# A nanobody against an Anaerofustis aldolase-family protein, step by step

The target was a class II aldolase/adducin family protein from Anaerofustis, possibly one domain of it: MSQNIQELREAICDVGRKMYDRQLCSTNDGNISIRLDDGNFLITPTGVSKGFMTPDMMCIVDKDGNLVEENGPWKGTSEFKLHYKIYQLRPDVNAVVHAHPLYGTVFAAANMPLDKPICTEAALNLGEIPVIKYGLPGTFEICGDIEDYVEYHDAVLMRYHGAVTFGPDVLTAYYRMESLEFIAQQEFAARAMGIVEKATIPQNVIDELYELRREKYSAPDSMGPHHIANKK

The starting binder was a nanobody of 119 residues: QLQLVESGGGLVQPGGSLRLSCEASGSTISTYYMAWYRQAPGKQRELVAWILPRGRASYADSVKGRFTISRDNAKNTVYLQMNSLRPEDTAIYYCAARDVRSPSLEDHWGKGTPVTVSS

Predicted structure:
Amino acid sequence: MSQNIQELREAICDVGRKMYDRQLCSTNDGNISIRLDDGNFLITPTGVSKGFMTPDMMCIVDKDGNLVEENGPWKGTSEFKLHYKIYQLRPDVNAVVHAHPLYGTVFAAANMPLDKPICTEAALNLGEIPVIKYGLPGTFEICGDIEDYVEYHDAVLMRYHGAVTFGPDVLTAYYRMESLEFIAQQEFAARAMGIVEKATIPQNVIDELYELRREKYSAPDSMGPHHIANKK
Amino acid sequence: QLQLVESGGGLVQPGGSLRLSCEASGSTISTYYMAWYRQAPGKQRELVAWILPRGRASYADSVKGRFTISRDNAKNTVYLQMNSLRPEDTAIYYCAARDVRSPSLEDHWGKGTPVTVSS
Repeated sequence: MSQNIQELREAICDVGRKMYDRQLCSTNDGNISIRLDDGNFLITPTGVSKGFMTPDMMCIVDKDGNLVEENGPWKGTSEFKLHYKIYQLRPDVNAVVHAHPLYGTVFAAANMPLDKPICTEAALNLGEIPVIKYGLPGTFEICGDIEDYVEYHDAVLMRYHGAVTFGPDVLTAYYRMESLEFIAQQEFAARAMGIVEKATIPQNVIDELYELRREKYSAPDSMGPHHIANKK
Repeated sequence: QLQLVESGGGLVQPGGSLRLSCEASGSTISTYYMAWYRQAPGKQRELVAWILPRGRASYADSVKGRFTISRDNAKNTVYLQMNSLRPEDTAIYYCAARDVRSPSLEDHWGKGTPVTVSS
């Protein structure tokens, strides 16, 4: 249960480099947070490329986003309200990753959920990925209607903005973002080839995969992927 | 004006079982995150189990596999089934609720029900 803050600072930097190298972020966009044992949060600074961070640049903030201690010139991300709402609704989540994945953001902008699964691993791990309503960045509105999805989804697209993923640790949250972008590329390719209906996993196979996942994770608190409720 | 009333606490031997209930009034719980917390003497209140509006449940590591949270929205009630009880589970158990759509995400609390596990 003890938490090594320096190791967490290094982990955020490593994920930031991966996000930058894989073009999940451009320039200074994106942000990462980790829930700390004392109820505070470790978050990325605003105005810094996530590919060029050093551990000392991370900010420790309280639930309101206020610095808990002096942190040199570094101020925490203005998008922390999104992270905090996820933490509030998912006590099992200990890390949140927000990025602007190239393909994922296009689907988000078009209000097109990622609901045409092509790969069984993606269906098992993430299932369908919904689009939450547009909300003004830097305000509470950035959260859109995420409360309608956060219960059964670990990844969401954000209309006109990007995506957010979350998990029990920062590497899992990052892998979900990487997977989201890979899924978006697959669906884009299938649509461009005109084969999306042929390539999409049939519902009976999806049902079998979900039964397998439920069986393996047995507990009601499984974070397994689900279908998007009340599609429009 | 959501009000929460816990019941079902009591004295039980190690290895025994109890079922706690949290009955809500003043508002329906259909959009509420519902949770059980506990507070042992001299310790901070800790989250034990929680259940989201559509039924996704999660647990603290210390109770996984032994406790089950459930909700019955028609009865406006949340339950905590506690099996294989241990002396360290001794605490006052509190029901809490948070409207997932509220911007403040402010918690509502019951008054608690005591649970004692001892031989």

Residues are numbered sequentially along each chain, not by an antibody scheme. All structures and binding effects described here were computed, and none is an experimental observation.

The site on the target combined helical residues, including Lys85, Gln88, Leu89, Phe140 and Glu147, with two loop segments, Arg90 to Asp92 and Glu151 to Tyr152. Of the nanobody's three binding loops, CDR1 initially touched target Pro91, CDR2 lay across both loop segments, and CDR3 rested on the helical residues. Each step made one mutation in the reference, meaning the best design so far.

## CDR2 and the target's Glu151 loop

The first mutation, L52G, was predicted to strengthen binding. Binder Leu52 had rested against target Glu151, whereas glycine hardly reached it, and binder Arg54 lost its salt bridge to that glutamate. Lost contacts do not explain a gain, but removing the side chain may have relieved crowding or let CDR2 bend more comfortably. Gly52 was carried forward.

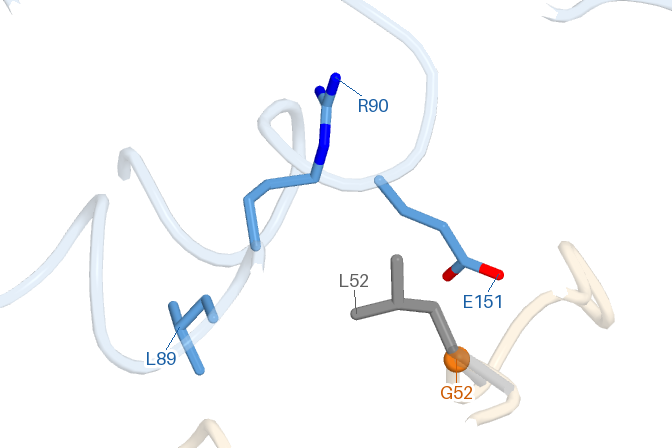
L52G beside target Leu89, Arg90 and Glu151, with the old side chain gray, the new residue orange and target residues blue. In every panel, a dashed line is a polar contact in that particular model; the text goes by what most predictions agree on, which may be fewer bonds.

R56A weakened predicted binding and was discarded. Binder Arg56 had formed a salt bridge with target Asp92 and a side-chain hydrogen bond to the backbone of target Glu151. Alanine kept the bonds made by its own backbone but lost both of these, which suggests they outweighed the cost of placing arginine near the target's positive Arg90.

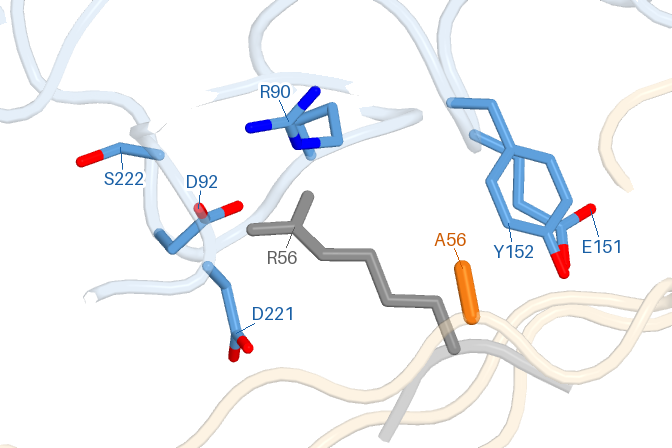
R56A with target Arg90, Asp92, Glu151 and Tyr152.

## CDR1 and the surface around target Leu89

With T31D, predicted binding was essentially unchanged. Neither threonine nor aspartate at this CDR1 position made a lasting contact with the target, so the new charge had no evident partner. The reference kept Thr31.

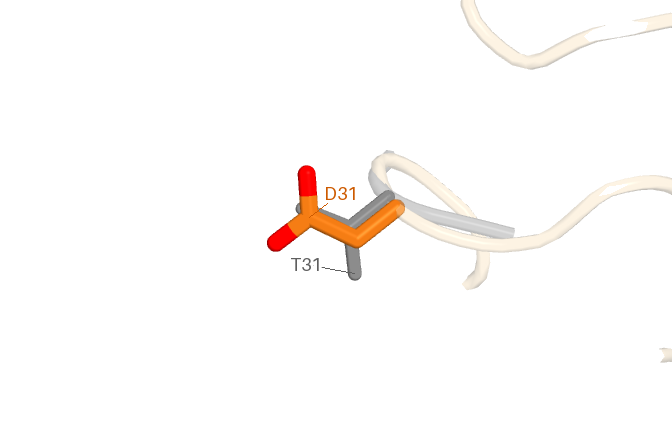
T31D, with no target residue near enough to be drawn.

Two positions along, Y33L was predicted to strengthen binding. Binder Tyr33 had touched only target Leu89 in the reference, while leucine reached both Leu89 and Pro91. Binder Trp50 also gained contact with target Arg90, although framework Leu47 left target Pro91. A smaller side chain seemed to fit this patch better than a ring, and Leu33 joined the reference.

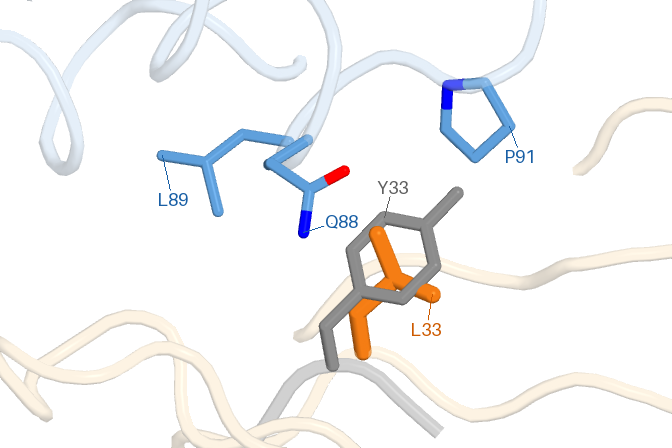
Y33L with target Gln88, Leu89 and Pro91.

At the same position, L33F was predicted to weaken binding greatly. Phenylalanine stayed on target Leu89 but exchanged Pro91 for Glu151, and binder Arg56 lost its salt bridge to target Asp92. New hydrogen bonds elsewhere did not compensate. Together with the tyrosine result, this suggested that an aromatic ring was too bulky here, and Leu33 stayed.

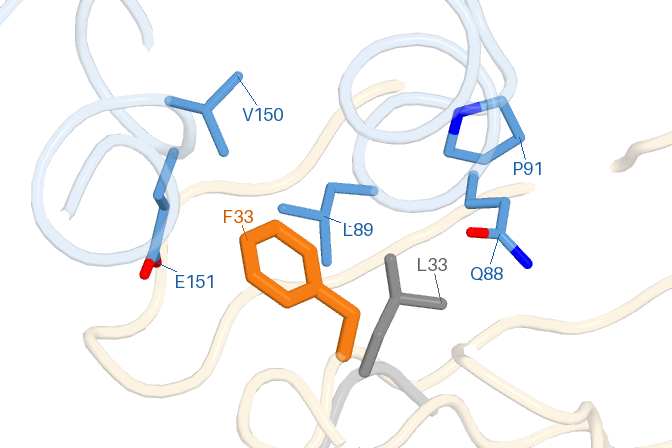
L33F with target Leu89, Pro91 and Glu151.

## CDR2 and CDR3 across the site

Reversing a charge with R54D made no appreciable difference to predicted binding. Aspartate kept the backbone hydrogen bonds to target Glu151 and Tyr152, but stopped packing against Tyr152 and Ala229 and put a negative charge beside Glu151. Binder Arg56 also lost its salt bridge. The backbone bonds may have mattered more than the charge at position 54. The mutation was not kept.

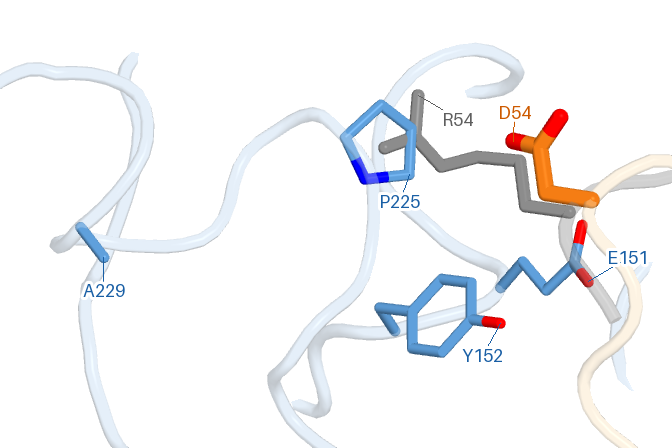
R54D with target Glu151, Tyr152 and Ala229.

In CDR3, V100L left predicted binding about level. Both side chains lay against target Leu89, but the nanobody shifted its pose. Binder Leu47 and Trp50 gained contacts with target Asp92, while binder Arg56 lost its bridge to that residue and binder Leu33 left target Leu89. These changes may have cancelled out, and Val100 remained.

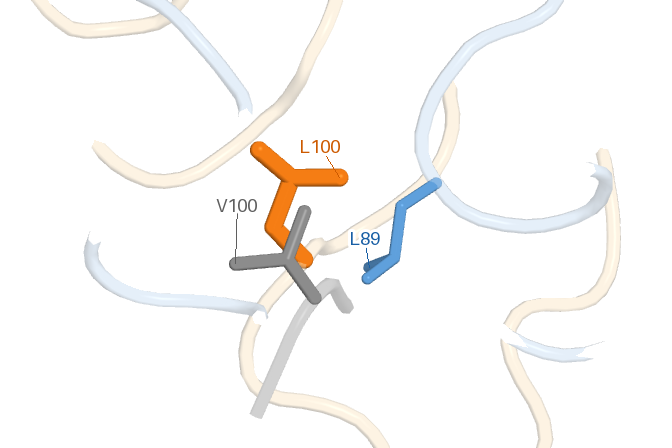
V100L with target Leu89.

Back in CDR2, G52R was predicted to weaken binding severely. Binder Gly52 had only grazed target Glu151, and with arginine the nanobody could not be placed reliably, so there were no new contacts to interpret. A positive charge near a glutamate can look attractive, but there was probably no room for so long a side chain. Gly52 was retained.

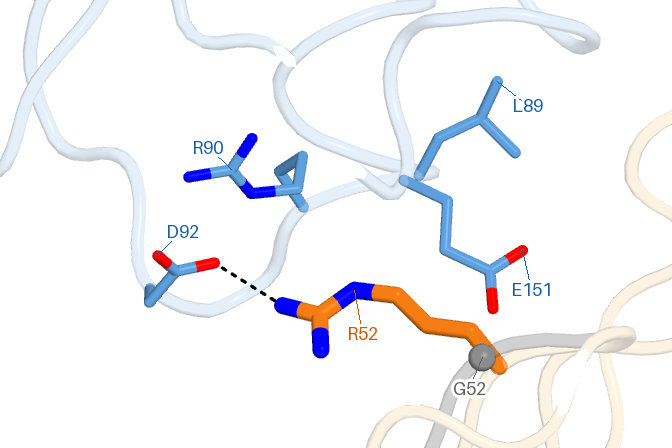
G52R with target Leu89, Arg90, Asp92 and Glu151.

Next door, P53L had little effect on predicted binding. Proline had scarcely met target Glu151, whereas leucine made a backbone hydrogen bond to it. Meanwhile binder Leu33 lost contact with target Pro91, perhaps offsetting the new bond. The reference kept its proline.

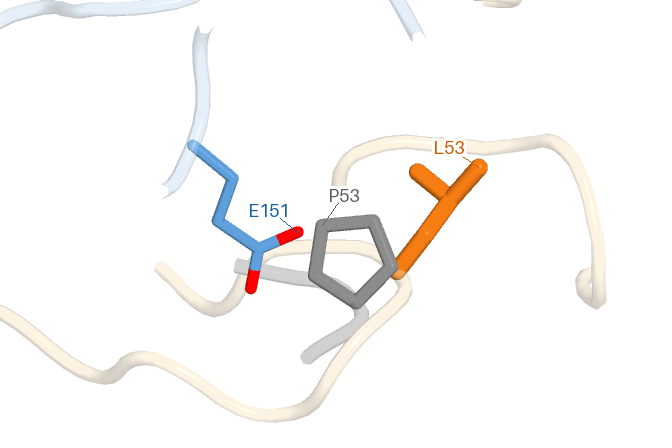
P53L with target Glu151.

## CDR1 beside target Leu89 and Pro91

After L33N, predicted binding was much the same. Leucine's packing against target Leu89 and Pro91 gave way to a hydrogen bond from asparagine to the Leu89 backbone, and binder Arg101 lost a salt bridge to target Glu147. The two side chains are similar in size, so size seemed to matter more here than polarity. Leu33 remained in the reference.

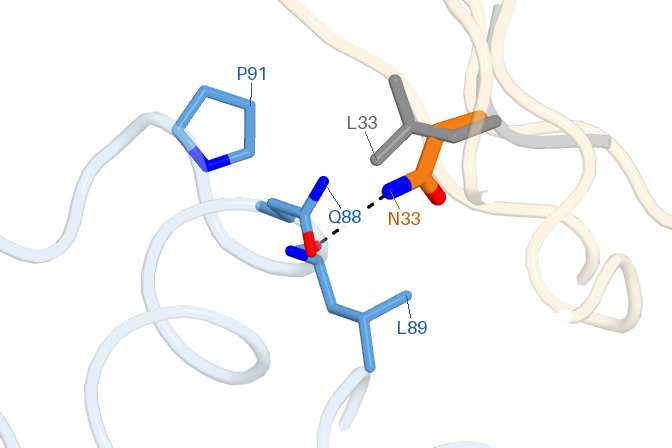
L33N with target Gln88, Leu89 and Pro91.

## CDR2 and CDR3 near the target's helices

The next step, R54Y, was predicted to strengthen binding. Tyrosine preserved arginine's packing and backbone hydrogen bonds with target Glu151 and Tyr152. It gave up target Ala229, but lay against Asp148 and Ile228 and formed a hydrogen bond with Asp148. A broad ring tipped with a hydroxyl plausibly suited this mixture of nonpolar and acidic surface. Tyr54 was carried forward alongside Leu33 and Gly52.

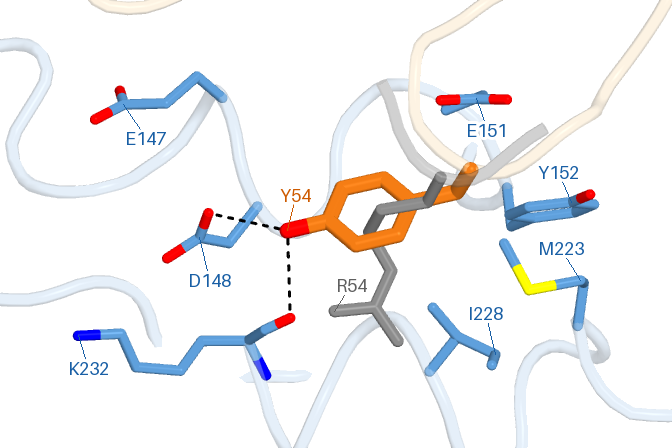
R54Y with target Asp148, Glu151, Tyr152 and Ile228.

P103S, in CDR3, neither strengthened nor weakened predicted binding noticeably. Serine settled against target Phe140, which proline had only brushed. A small polar side chain probably gained little from meeting an aromatic ring, and the mutation was not adopted.

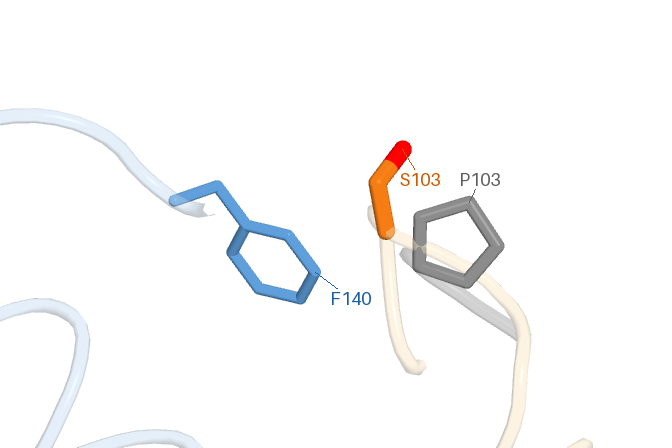
P103S with target Phe140.

## CDR2 along both target loops

Weaker binding was predicted for W50I. Binder Trp50 had covered target Arg90 and Pro91, whereas isoleucine reached only Pro91. Binder Leu33 also lost contact with that proline, although binder Arg56 now touched target Arg90. The wide indole ring appeared to cover this loop better than a short branched chain could, and Trp50 stayed.

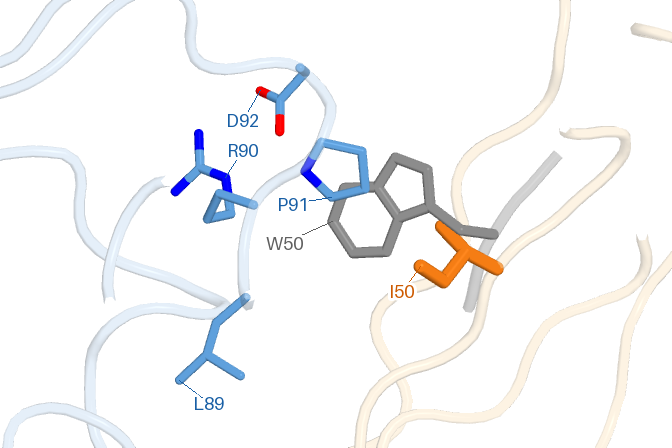
W50I with target Arg90, Pro91 and Asp92.

R56Q was predicted to weaken binding. Glutamine still lay against target Glu151 and Tyr152, but lost the salt bridge to Asp92, the side-chain bond to the Glu151 backbone and the backbone bond to Tyr152. A neutral amide apparently could not replace arginine's longer, charged group, so the reference was unchanged.

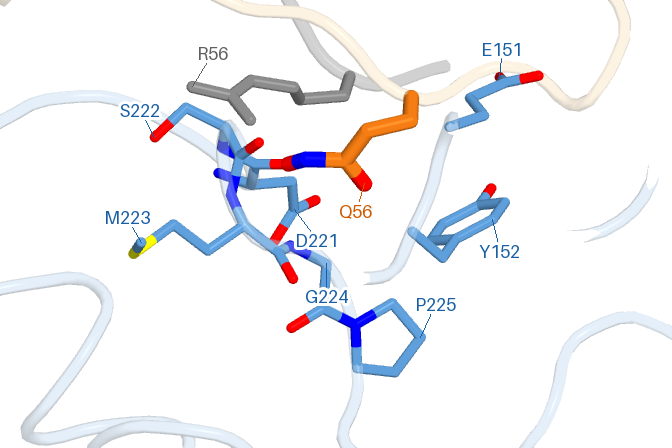
R56Q with target Glu151, Tyr152 and Asp221 to Pro225.

G52L, which restored the starting residue, sharply weakened predicted binding. Leucine pressed against target Glu151, which glycine had hardly touched, but binder Tyr54 lost its hydrogen bond and packing with target Asp148, and binder Trp50 left target Arg90. Bulk at position 52 seemed to cost its neighbors better contacts than the one it added. Gly52 was kept.

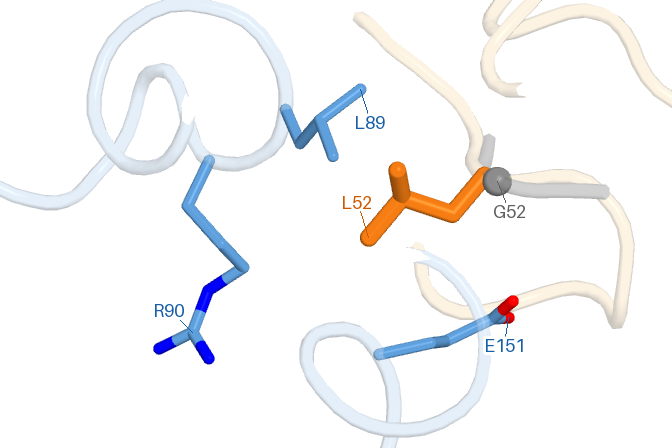
G52L with target Leu89, Arg90 and Glu151.

For R56Y, the prediction was weaker binding. Tyrosine kept the packing and backbone bonds with target Glu151 and Tyr152, and also reached Ser218, Ala219 and Pro220. Like alanine and glutamine, however, it lacked the bridge to target Asp92 and the side-chain bond to the Glu151 backbone. Extra packing apparently did not repay that loss, and Arg56 remained.

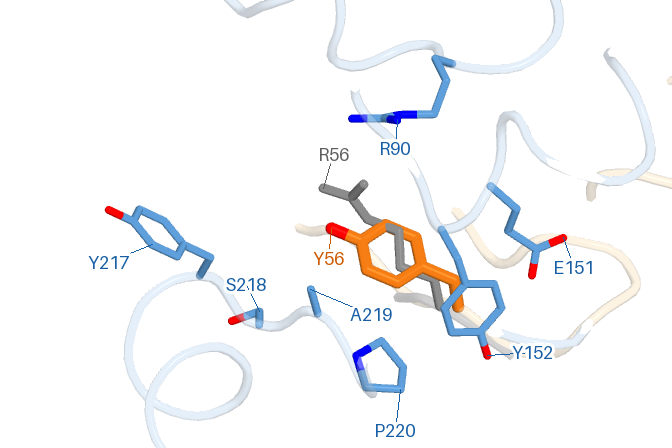
R56Y with target Glu151, Tyr152 and Ser218 to Pro220.

Y54I was predicted to weaken binding. Isoleucine still touched target Glu151 and Tyr152, but lost tyrosine's contacts with Asp148 and Ile228 and its backbone bond to Tyr152. This supported the inference that tyrosine's reach and hydroxyl offered more than hydrophobicity alone, and Tyr54 was retained.

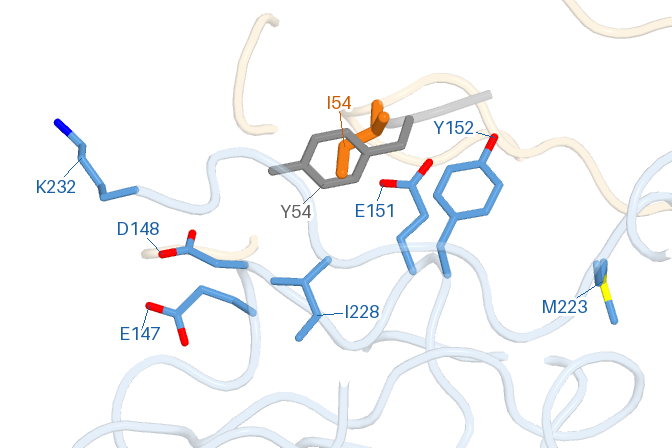
Y54I with target Asp148, Glu151, Tyr152 and Ile228.

## The interface as a whole

The best design combined Y33L, L52G and R54Y: QLQLVESGGGLVQPGGSLRLSCEASGSTISTYLMAWYRQAPGKQRELVAWIGPYGRASYADSVKGRFTISRDNAKNTVYLQMNSLRPEDTAIYYCAARDVRSPSLEDHWGKGTPVTVSS

It was predicted to bind much more strongly than the starting nanobody, and its interface was modelled with confidence.

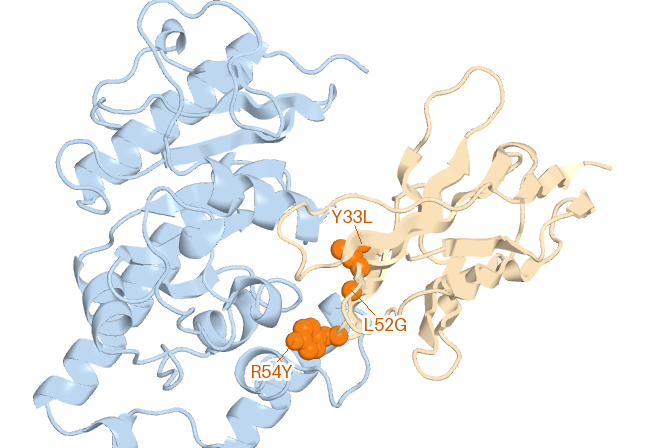
The whole final complex, with the target pale blue, the binder pale orange and the side chains that differ from the start as orange spheres.

The predictions favored a binder whose CDR2 backbone, at positions 54 to 56, formed hydrogen bonds with the target's Glu151 loop. Around those bonds they preferred tyrosine at 54, reaching target Asp148 and Ile228, arginine at 56, linking target Asp92 and the Glu151 backbone, and tryptophan at 50, covering target Arg90 and Pro91. The Asp92 salt bridge alone may not explain the preference for arginine, since R54D and V100L lost it without a predicted penalty. Binder position 52 did best as glycine, and position 33 with a medium-sized side chain, either leucine or asparagine.

CDR3 completed the modelled interface, with binder Arg98 and Leu105 on target Gln88, binder Val100 on target Leu89 and Glu147, and binder Arg101 paired with target Glu147 and Asp148. The single substitutions tried at binder positions 31, 53, 100 and 103 made little predicted difference. The changes to avoid, according to the predictions, were bulk at 52 and an aromatic ring at 33, followed by trading Trp50 or Tyr54 for isoleucine or Arg56 for a neutral residue.